# Fitting a minibinder to thymidylate kinase

How does a small helical protein hold on to a surface where charged side chains, polar loops and hydrophobic patches lie side by side? It has to cover the nonpolar groups while finding partners for the polar groups it takes away from water. That is the problem posed by our target, thymidylate kinase from Sulfurihydrogenibium sp. Every structure and binding effect here is computed, and none is measured.

The target sequence is: MGFFITFEGIEASGKTTQINLLYDYLKSIGKNVIKTREPGGTKIGQKIREILLSKWDEKFPYIAELLLYESDRNIHIQSIVKPSLDAGYIVLSDRYIDSTTAYQHYARGIDYEIVSYLNTLATDGLKPNLTFLIDIPVEISLKRLSESKDRIESEDIEFHKKLREGFLKIAENEKGRFVVIDGTMDIMEIHKIIVDSLKQRSII

Our starting binder, 83 residues long, is: MEEGGEKFYRRMKRFIGEDDMSPEELKKYRLAYASELLKMQKKEFKEMFKEAKSDSEKLKQLKKEYKEMLQRSDDFFKEIEEE

Folding the sequences together gives this model.
């Protein structure tokens, strides 16, 4: 009887900081909790992550990109997420299925039915119980990105705009699962909202 | 957050503006937060010990819980340092 919580948002939205603060809080109050990420939550997944984020001097087809994200996801679900949930853990994941819908459908233009089918296939239909969307303006995201950008971060501004709007549309379509948070707020204020959200749902 | 958290929030605010902190900066931030959490938990236990007074069974249970809390905190600090 574990609980599956995911964090979503465009690049540099503050997900890593918020995941770590929530993890620290949950550990302090004696909860069984793990933190993980996609892609790269497993040893095999780390290799897949390296392929996905590297810049190549050849074309990286969008379907191949999608299939690699879903391959990483299936390994991650089987090796980390499902076993931890079965053991009664709170699982905190930095990105999950909503990232693939946002990146591959909304930003890349891959057909929704294909992305949705593959997300279901890769996960055995396992959805998060609660998803925090840390939302920031694209301008702030791009300002925060450092000089050493990976392949995805190097996409043009139109890609990032579609991505942000995609996340917001996903959250709008699943209001019961999503909590949308203004990522420009003070770090500890965001953290308080996240903790309060867990309390309201009797998770803690 | 409780009323005692305002001082903590002001201290943590000096980290504001570094949303994707470097691993070293994030570790420092997390250790500061862990220290505040431990401090708050110790204060809560002090109040529970005072409320138990001479109830020997309640005191025995509280001493066990306090020891467990300290061990969790110790393990947690080690975990952050090792990441």
């Amino acid at each position: 009887m574990g609980f599956f919580i995911t964090f979503e948002g465009i690049e540099a939205s503050g997900k890593t900081t918020q995941i770590n603060l929530l993890y620290d809080y949950l550990k302090s109050i004696g909860k069984n909790v793990i933190k993980t990420r996609e892609p790269g939550g497993t040893k095999i997944g780390q290799k897949i992550r390296e392929i996905l984020l590297s810049k190549w001097d050849e074309k990286f087809p969008y379907i191949a990109e999608l299939l690699l994200y879903e391959s990483d996801r299936n390994i991650h679900i089987q090796s980390i997420v499902k076993p931890s949930l079965d053991a009664g853990y709170i699982v905190l994941s930095d990105r999950y299925i909503d990232s693939t819908t946002a990146y591959q459908h909304y930003a890349r233009g891959i057909d929704y039915e294909i992305v949705s089918y593959l997300n279901t296939l890769a996960t055995d239909g396992l959805k998060p119980n609660l998803t925090f969307l840390i939302d920031i303006p694209v301008e702030i995201s791009l300002k925060r990105l450092s000089e050493s950008k990976d392949r995805i971060e190097s996409e043009d501004i139109e890609f990032h705009k579609k991505l942000r709007e995609g996340f917001l549309k996903i959250a709008e379509n699943e209001k019961g699962r999503f909590v949308v948070i203004d990522g420009t707020m003070d770090i500890m204020e965001i953290h308080k909202i996240i903790v309060d959200s867990l309390k309201q749902r009797s998770i803690i | 957050m409780e009323e005692g958290g305002e001082k903590f929030y002001r201290r943590m605010k000096r980290f504001i503006g570094e949303d994707d902190m470097s691993p070293e900066e994030l570790k420092k931030y997390r250790l500061a937060y862990a220290s505040e959490l431990l401090k708050m938990q110790k204060k809560e236990f002090k109040e529970m010990f005072k409320e138990a007074k001479s109830d020997s069974e309640k005191l025995k249970q509280l001493k066990k819980e306090y020891k467990e809390m300290l061990q969790r905190s110790d393990d947690f600090f080690k975990e952050i340092e090792e990441e």

We compare each design with the baseline, the best design up to that point.

## Glu18Asp

We begin by shortening binder Glu18, a loop residue with no lasting contact with the target, to aspartate. The predicted grip is thereby greatly tightened, and this design becomes the baseline.

Asp18 only grazes target Thr16. Elsewhere, binder Leu26 and Phe76 gain contacts with target Thr17 and Tyr23 respectively, while binder Arg72 leaves target Gly30 and binder Glu79 loses its salt bridge to target Lys27. Perhaps the shorter acid lets the loop settle better, but its own contact hardly explains the gain.

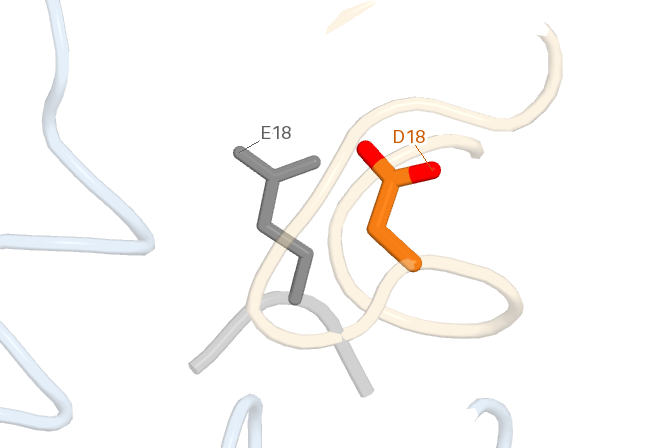
Glu18Asp is overlaid with the old side chain gray and the new one orange; target residues, blue in other close-ups, are too distant to draw. Dashes in these pictures mark polar contacts in a single prediction; a bond that most other predictions lack is treated as absent in the text.

## Tyr29Leu and Gln41Asp

In the binder's second helix, Tyr29 rests against target Leu21, Ile187 and Met188, and Gln41 hydrogen-bonds to the backbone of target Ser28. Tyr29Leu with Gln41Asp yields a binder predicted to grip far less firmly than the baseline, so we keep neither.

No reliable pose emerges. Leucine may cover the hydrophobic patch less fully, and aspartate cannot donate a hydrogen bond as glutamine can, but we cannot separate the two effects.

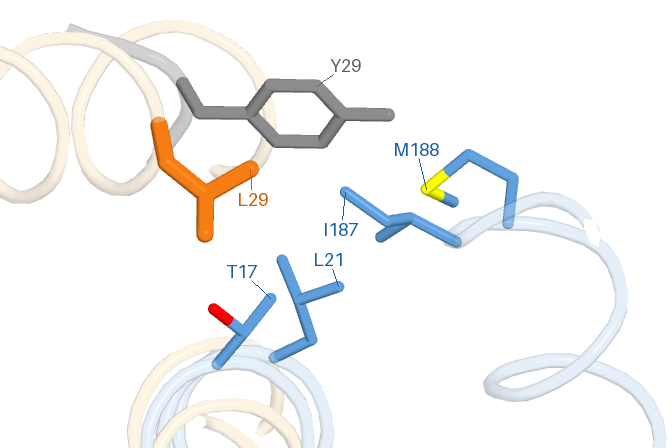
Tyr29Leu is laid onto the earlier pose beside target Thr17, Leu21, Ile187 and Met188.

## Arg30Gly

Binder Arg30, on the same helix, hydrogen-bonds to target Asn20 and forms a salt bridge with target Asp24, although the target's positive Lys35 is close. Taken on its own, Arg30Gly appears to disfavor binding strongly in the prediction, and the baseline stands.

The binder's placement becomes uncertain. Glycine removes the entire side chain and tends to destabilize helices, and either could account for the loss.

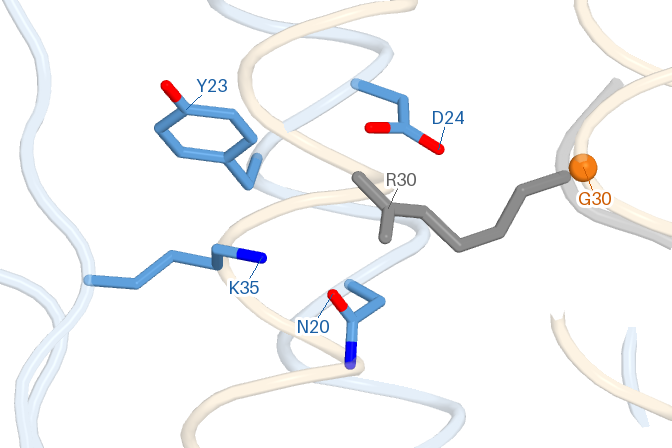
Arg30Gly is laid onto the earlier pose beside target Asn20, Tyr23, Asp24 and Lys35.

## Asp19Tyr

The binder is next altered by Asp19Tyr, at a loop position that brushes target Ala12, Thr16 and Thr17. Its modelled grip is greatly loosened, so aspartate stays.

We have no trustworthy pose to inspect. Those light contacts explain little, though the loop may need a small side chain, a negative charge, or both.

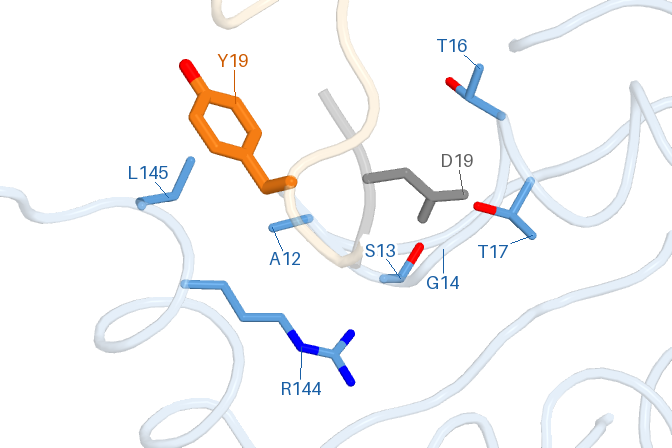
Asp19Tyr appears with target residues including Ala12, Thr16, Thr17 and Arg144.

## Leu26Val

Leu26, in the binder's second helix, lies against target Thr17 and Asn20. Leu26Val yields a binder expected to hold much less firmly than the baseline, and we set it aside.

Its contacts cannot be assigned with confidence. Valine is shorter and branches next to the backbone, so it probably reaches the target less well and suits the helix less.

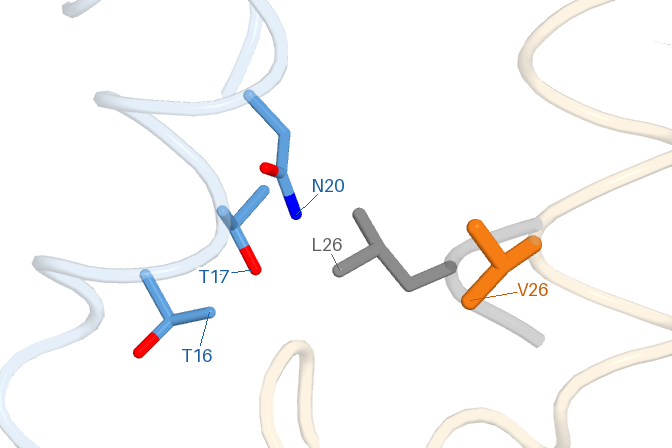
Leu26Val is shown with target Thr16, Thr17 and Asn20.

## Met12Glu and Ile16Tyr

In the binder's first helix, Met12 and Ile16 both touch target Leu53. Taken together, Met12Glu and Ile16Tyr appear about neutral for predicted binding, and the baseline is unchanged.

The pose shifts. Binder Glu12 grazes target Lys55, binder Tyr16 settles against target Pro39 and Arg95, and binder Asp18 meets target Glu11. These new contacts may roughly repay the lost ones.

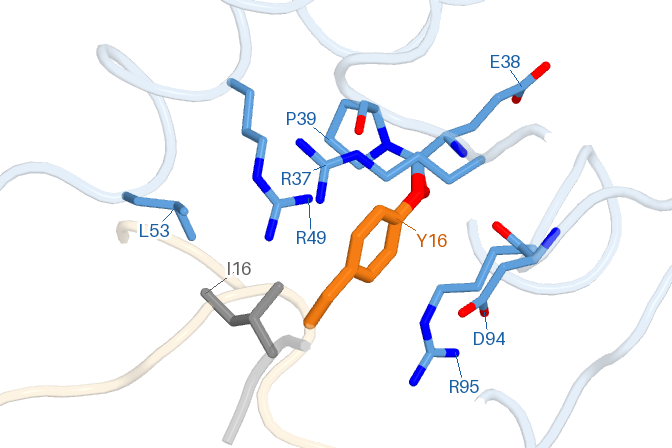
Ile16Tyr appears with target residues including Pro39, Arg49, Leu53 and Arg95.

## Glu83Tyr

The binder's C-terminal residue, Glu83, forms a salt bridge with target Lys35. With Glu83Tyr, the computed grip is greatly loosened, and we retain glutamate.

The model finds no dependable placement. Tyrosine's side chain is neutral, so losing the charge pair is a likely cause.

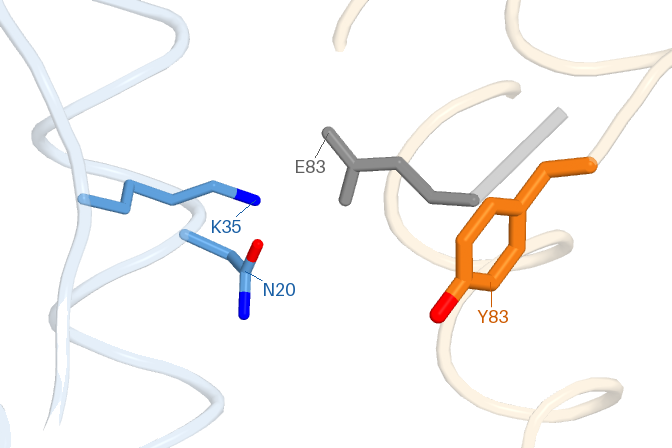
Glu83Tyr is laid onto the earlier pose near target Asn20 and Lys35.

## Arg30Lys and Tyr33Ser

Binder Arg30 engages target Asn20 and Asp24. A helical turn away, binder Tyr33 covers target Leu21, Met188 and His191, and hydrogen-bonds to that histidine. Arg30Lys with Tyr33Ser yields a binder predicted to grip far less firmly, and both are dropped.

The pose is unresolved. Lysine keeps the charge but lacks arginine's broad hydrogen-bonding group, while serine gives up the aromatic ring. Either mutation, or both, could be responsible.

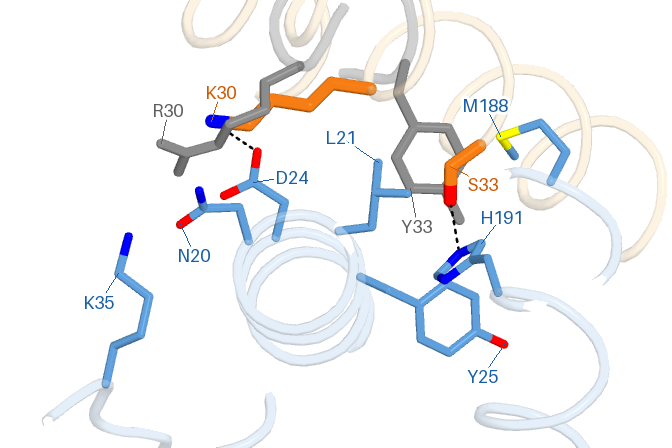
Arg30Lys and Tyr33Ser appear with target residues including Asn20, Leu21, Asp24, Met188 and His191.

## Ile16Val and Asp19Leu

Binder Ile16 rests on target Leu53, and binder Asp19 skims target Ala12, Thr16 and Thr17. As a pair, Ile16Val and Asp19Leu appear to disfavor modelled binding strongly, so the baseline holds.

The binder moves, leaving Val16 just touching target Ile187. Binder Leu19 makes only glancing contacts, including target Gly14, Ile136, Ile140 and Arg144. The result fits a preference for a small acid at position 19, although the valine may contribute.

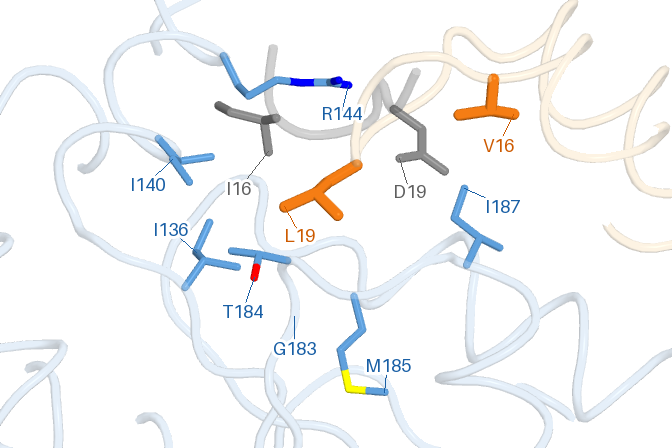
Asp19Leu and Ile16Val are overlaid in the new pose with target residues including Ile136, Ile140, Arg144 and Ile187.

## Leu26Gln

We return to binder Leu26, which contacts target Thr17 and Asn20, and substitute glutamine. The predicted grip is thereby much loosened, and leucine remains.

No convincing pose results. Glutamine has length but is polar, whereas valine is nonpolar but short. Together they suggest that this position needs both reach and a hydrocarbon surface, even against polar neighbors.

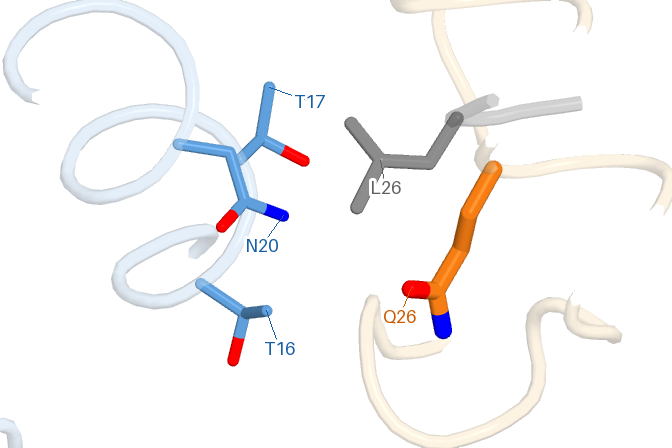
Leu26Gln is shown with target Thr16, Thr17 and Asn20.

## Glu83Ala

Now binder Glu83, the partner of target Lys35, is trimmed to alanine. This yields a binder computed to hold far less firmly than the baseline, and it goes no further.

Its placement is uncertain. Since small alanine and bulky tyrosine both fare badly, the missing charge is a better explanation than crowding.

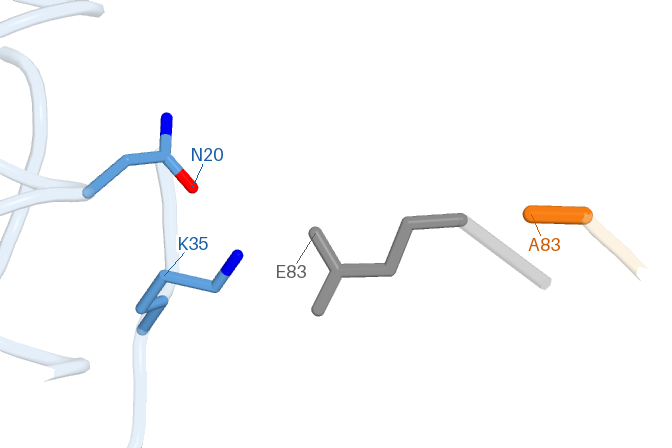
Glu83Ala is laid onto the earlier pose near target Asn20 and Lys35.

## Asp19Gln and Asp20Asn

In the binder's loop, Asp19 lightly touches target Ala12, Thr16 and Thr17, while its neighbor Asp20 hydrogen-bonds to target Thr17. Taken together, Asp19Gln and Asp20Asn appear to disfavor predicted binding, and neither is kept.

In a shifted pose, binder Gln19 grazes target Arg144, binder Asn20 lies against target Ala12 and Arg144, and binder Arg72 regains target Gly30. Losing negative charge and the hydrogen bond may outweigh these contacts, though neither mutation is isolated here.

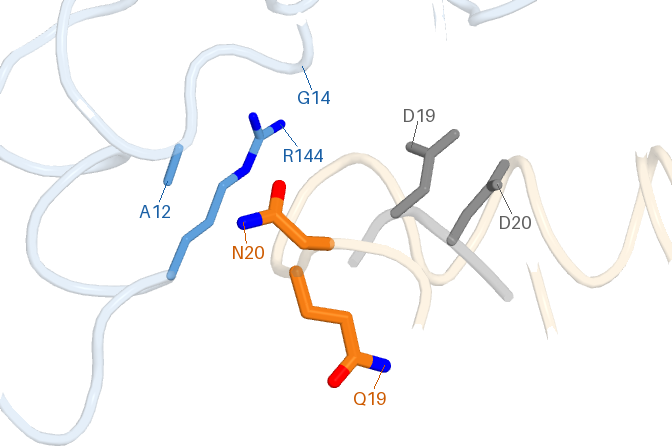
Asp19Gln and Asp20Asn are overlaid in the new pose with target Ala12, Gly14 and Arg144.

## Met21His

The binder is altered by Met21His, at a loop residue in faint contact with target Thr17 and Ile187. Its expected grip is greatly loosened, so methionine stays.

There is no reliable pose, and the old contacts do not explain so large an effect. A rigid, polar ring may fit poorly where a flexible, nonpolar chain sits.

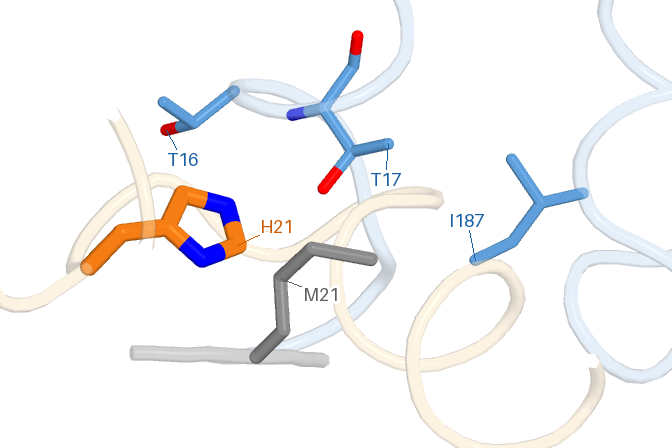
Met21His is laid onto the earlier pose beside target Thr16, Thr17 and Ile187.

## Leu37His and Phe76Tyr

Binder Leu37, in the second helix, meets target Tyr25 and Ser28. Binder Phe76, in the third, lies across target Tyr23, Asp24 and Lys27. Leu37His with Phe76Tyr yields a binder predicted to grip far less firmly, and we keep the baseline.

The new contacts are uncertain. Both mutations add polar groups that may be costly to bury, and we cannot say which matters more.

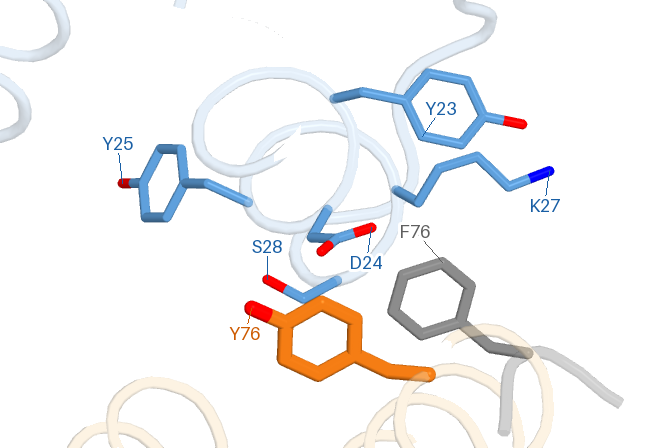
Phe76Tyr appears with target Tyr23, Asp24, Tyr25, Lys27 and Ser28.

## Arg14Gly and Gln41His

Binder Arg14, in the first helix, has no persistent target contact, while binder Gln41 hydrogen-bonds to the backbone of target Ser28. Together, Arg14Gly and Gln41His appear to favor computed binding, and both join Glu18Asp in the baseline.

His41 keeps that backbone bond, adds a hydrogen bond to the serine's side chain and rests against it. The pose also shifts: binder Asp18 forms a salt bridge with target Lys15, binder Asp19 hydrogen-bonds to target Thr16, and binder Asp20 meets target Gly14. The histidine may help directly, or the glycine may let the loop reseat, so the credit belongs to the pair.

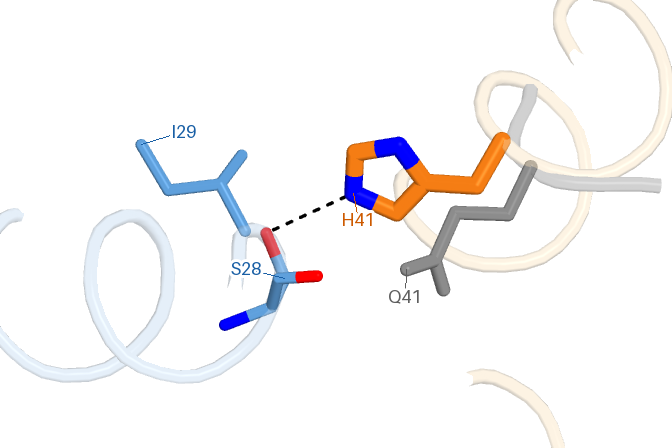
Gln41His is shown with target Ser28 and Ile29.

## Arg30Asn and His41Thr

Binder Arg30 still bonds to target Asn20 and Asp24, and binder His41 to target Ser28. With Arg30Asn and His41Thr, the modelled grip is greatly loosened, and neither is carried forward.

No dependable pose emerges. Asparagine cannot form the salt bridge, and threonine may fall short of the serine. This agrees with the other replacements of Arg30, without isolating its role.

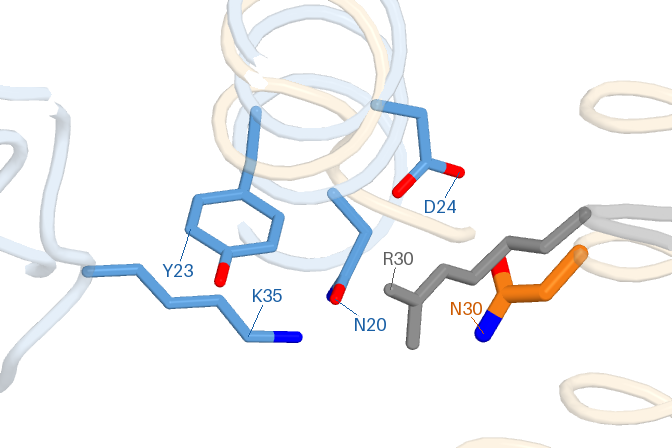
Arg30Asn is laid onto the earlier pose beside target Asn20, Tyr23, Asp24 and Lys35.

## Phe76Leu

Binder Phe76 lays its ring against target Tyr23, Asp24 and Lys27. Phe76Leu yields a binder predicted to grip far more firmly, and this becomes the baseline.

Leu76 contacts only target Asp24, and binder His41 loses its bond to the backbone of target Ser28, so the contacts alone do not explain the gain. A smaller nonpolar side chain may let the helices sit together with less strain.

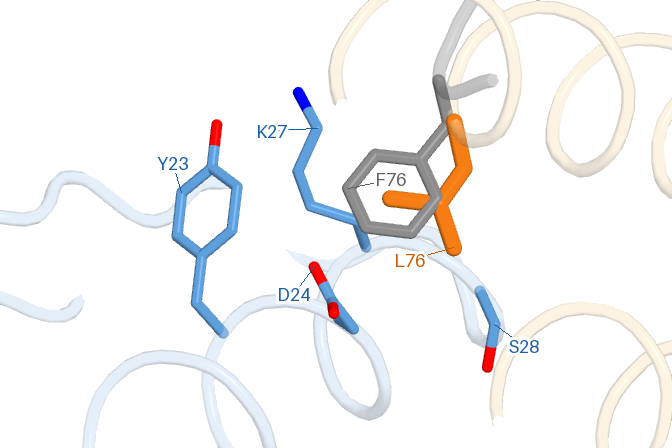
Phe76Leu appears with target Tyr23, Asp24, Lys27 and Ser28.

## Asp20Asn

Binder Asp20 touches target Gly14 and hydrogen-bonds to target Thr17. Taken on its own, Asp20Asn appears about neutral for predicted binding, and the baseline keeps aspartate.

The asparagine preserves both contacts and also meets target Arg144, which suggests that charge is dispensable here. It also points toward Asp19Gln as the costly half of the earlier pair, although the baseline has since changed.

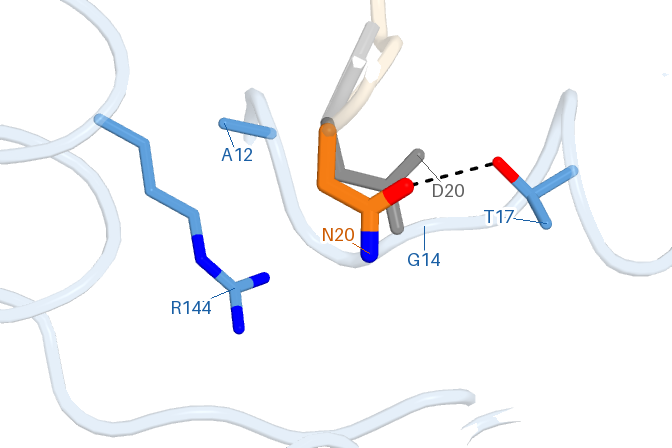
Asp20Asn is shown with target Ala12, Gly14, Thr17 and Arg144.

## What this target wants from a binder

The best design carries Arg14Gly, Glu18Asp, Gln41His and Phe76Leu. It is predicted to bind far better than the start, with a confidently modelled interface.

Its sequence is: MEEGGEKFYRRMKGFIGDDDMSPEELKKYRLAYASELLKMHKKEFKEMFKEAKSDSEKLKQLKKEYKEMLQRSDDLFKEIEEE

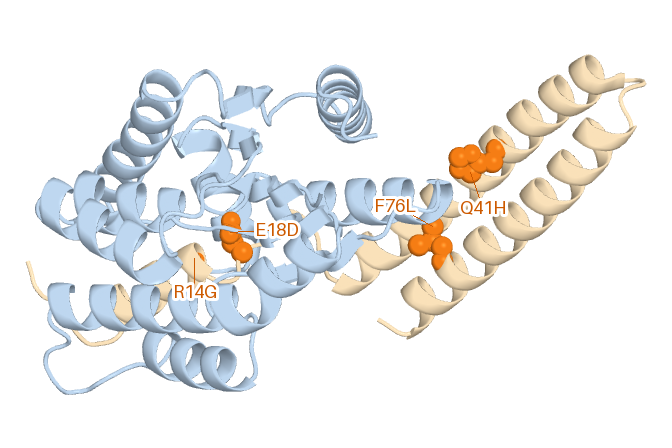
The final complex shows the target in pale blue and the binder in pale orange, with side chains that differ from the start as orange spheres.

The predictions favor a hydrophobic face on the binder's second helix. Its Tyr29 and Tyr33 cover the patch around target Leu21 and Met188, and its Leu37 meets target Tyr25, although these three are changed only in paired mutations. Leucine is preferred to valine or glutamine at binder position 26, and to phenylalanine at 76.

Around that face, the predictions favor matched charges: binder Arg30 with target Asp24, binder Glu83 with target Lys35, and the short binder Asp18, which ends up paired with target Lys15 and Arg95. The binder's loop does best with aspartate at 19 and methionine at 21, while 20 accepts aspartate or asparagine. Binder His41, bonded to target Ser28, is favored in company with binder Gly14.

The first helix also contributes in the final model, with binder Phe15 against target Tyr69 and Tyr103 and binder Lys7 paired with target Glu153 and Glu155, though neither position is tested. Above all, the predictions argue against removing the charges at binder positions 30 and 83, putting larger neutral residues at 19, and treating a lightly touching loop residue as free to change.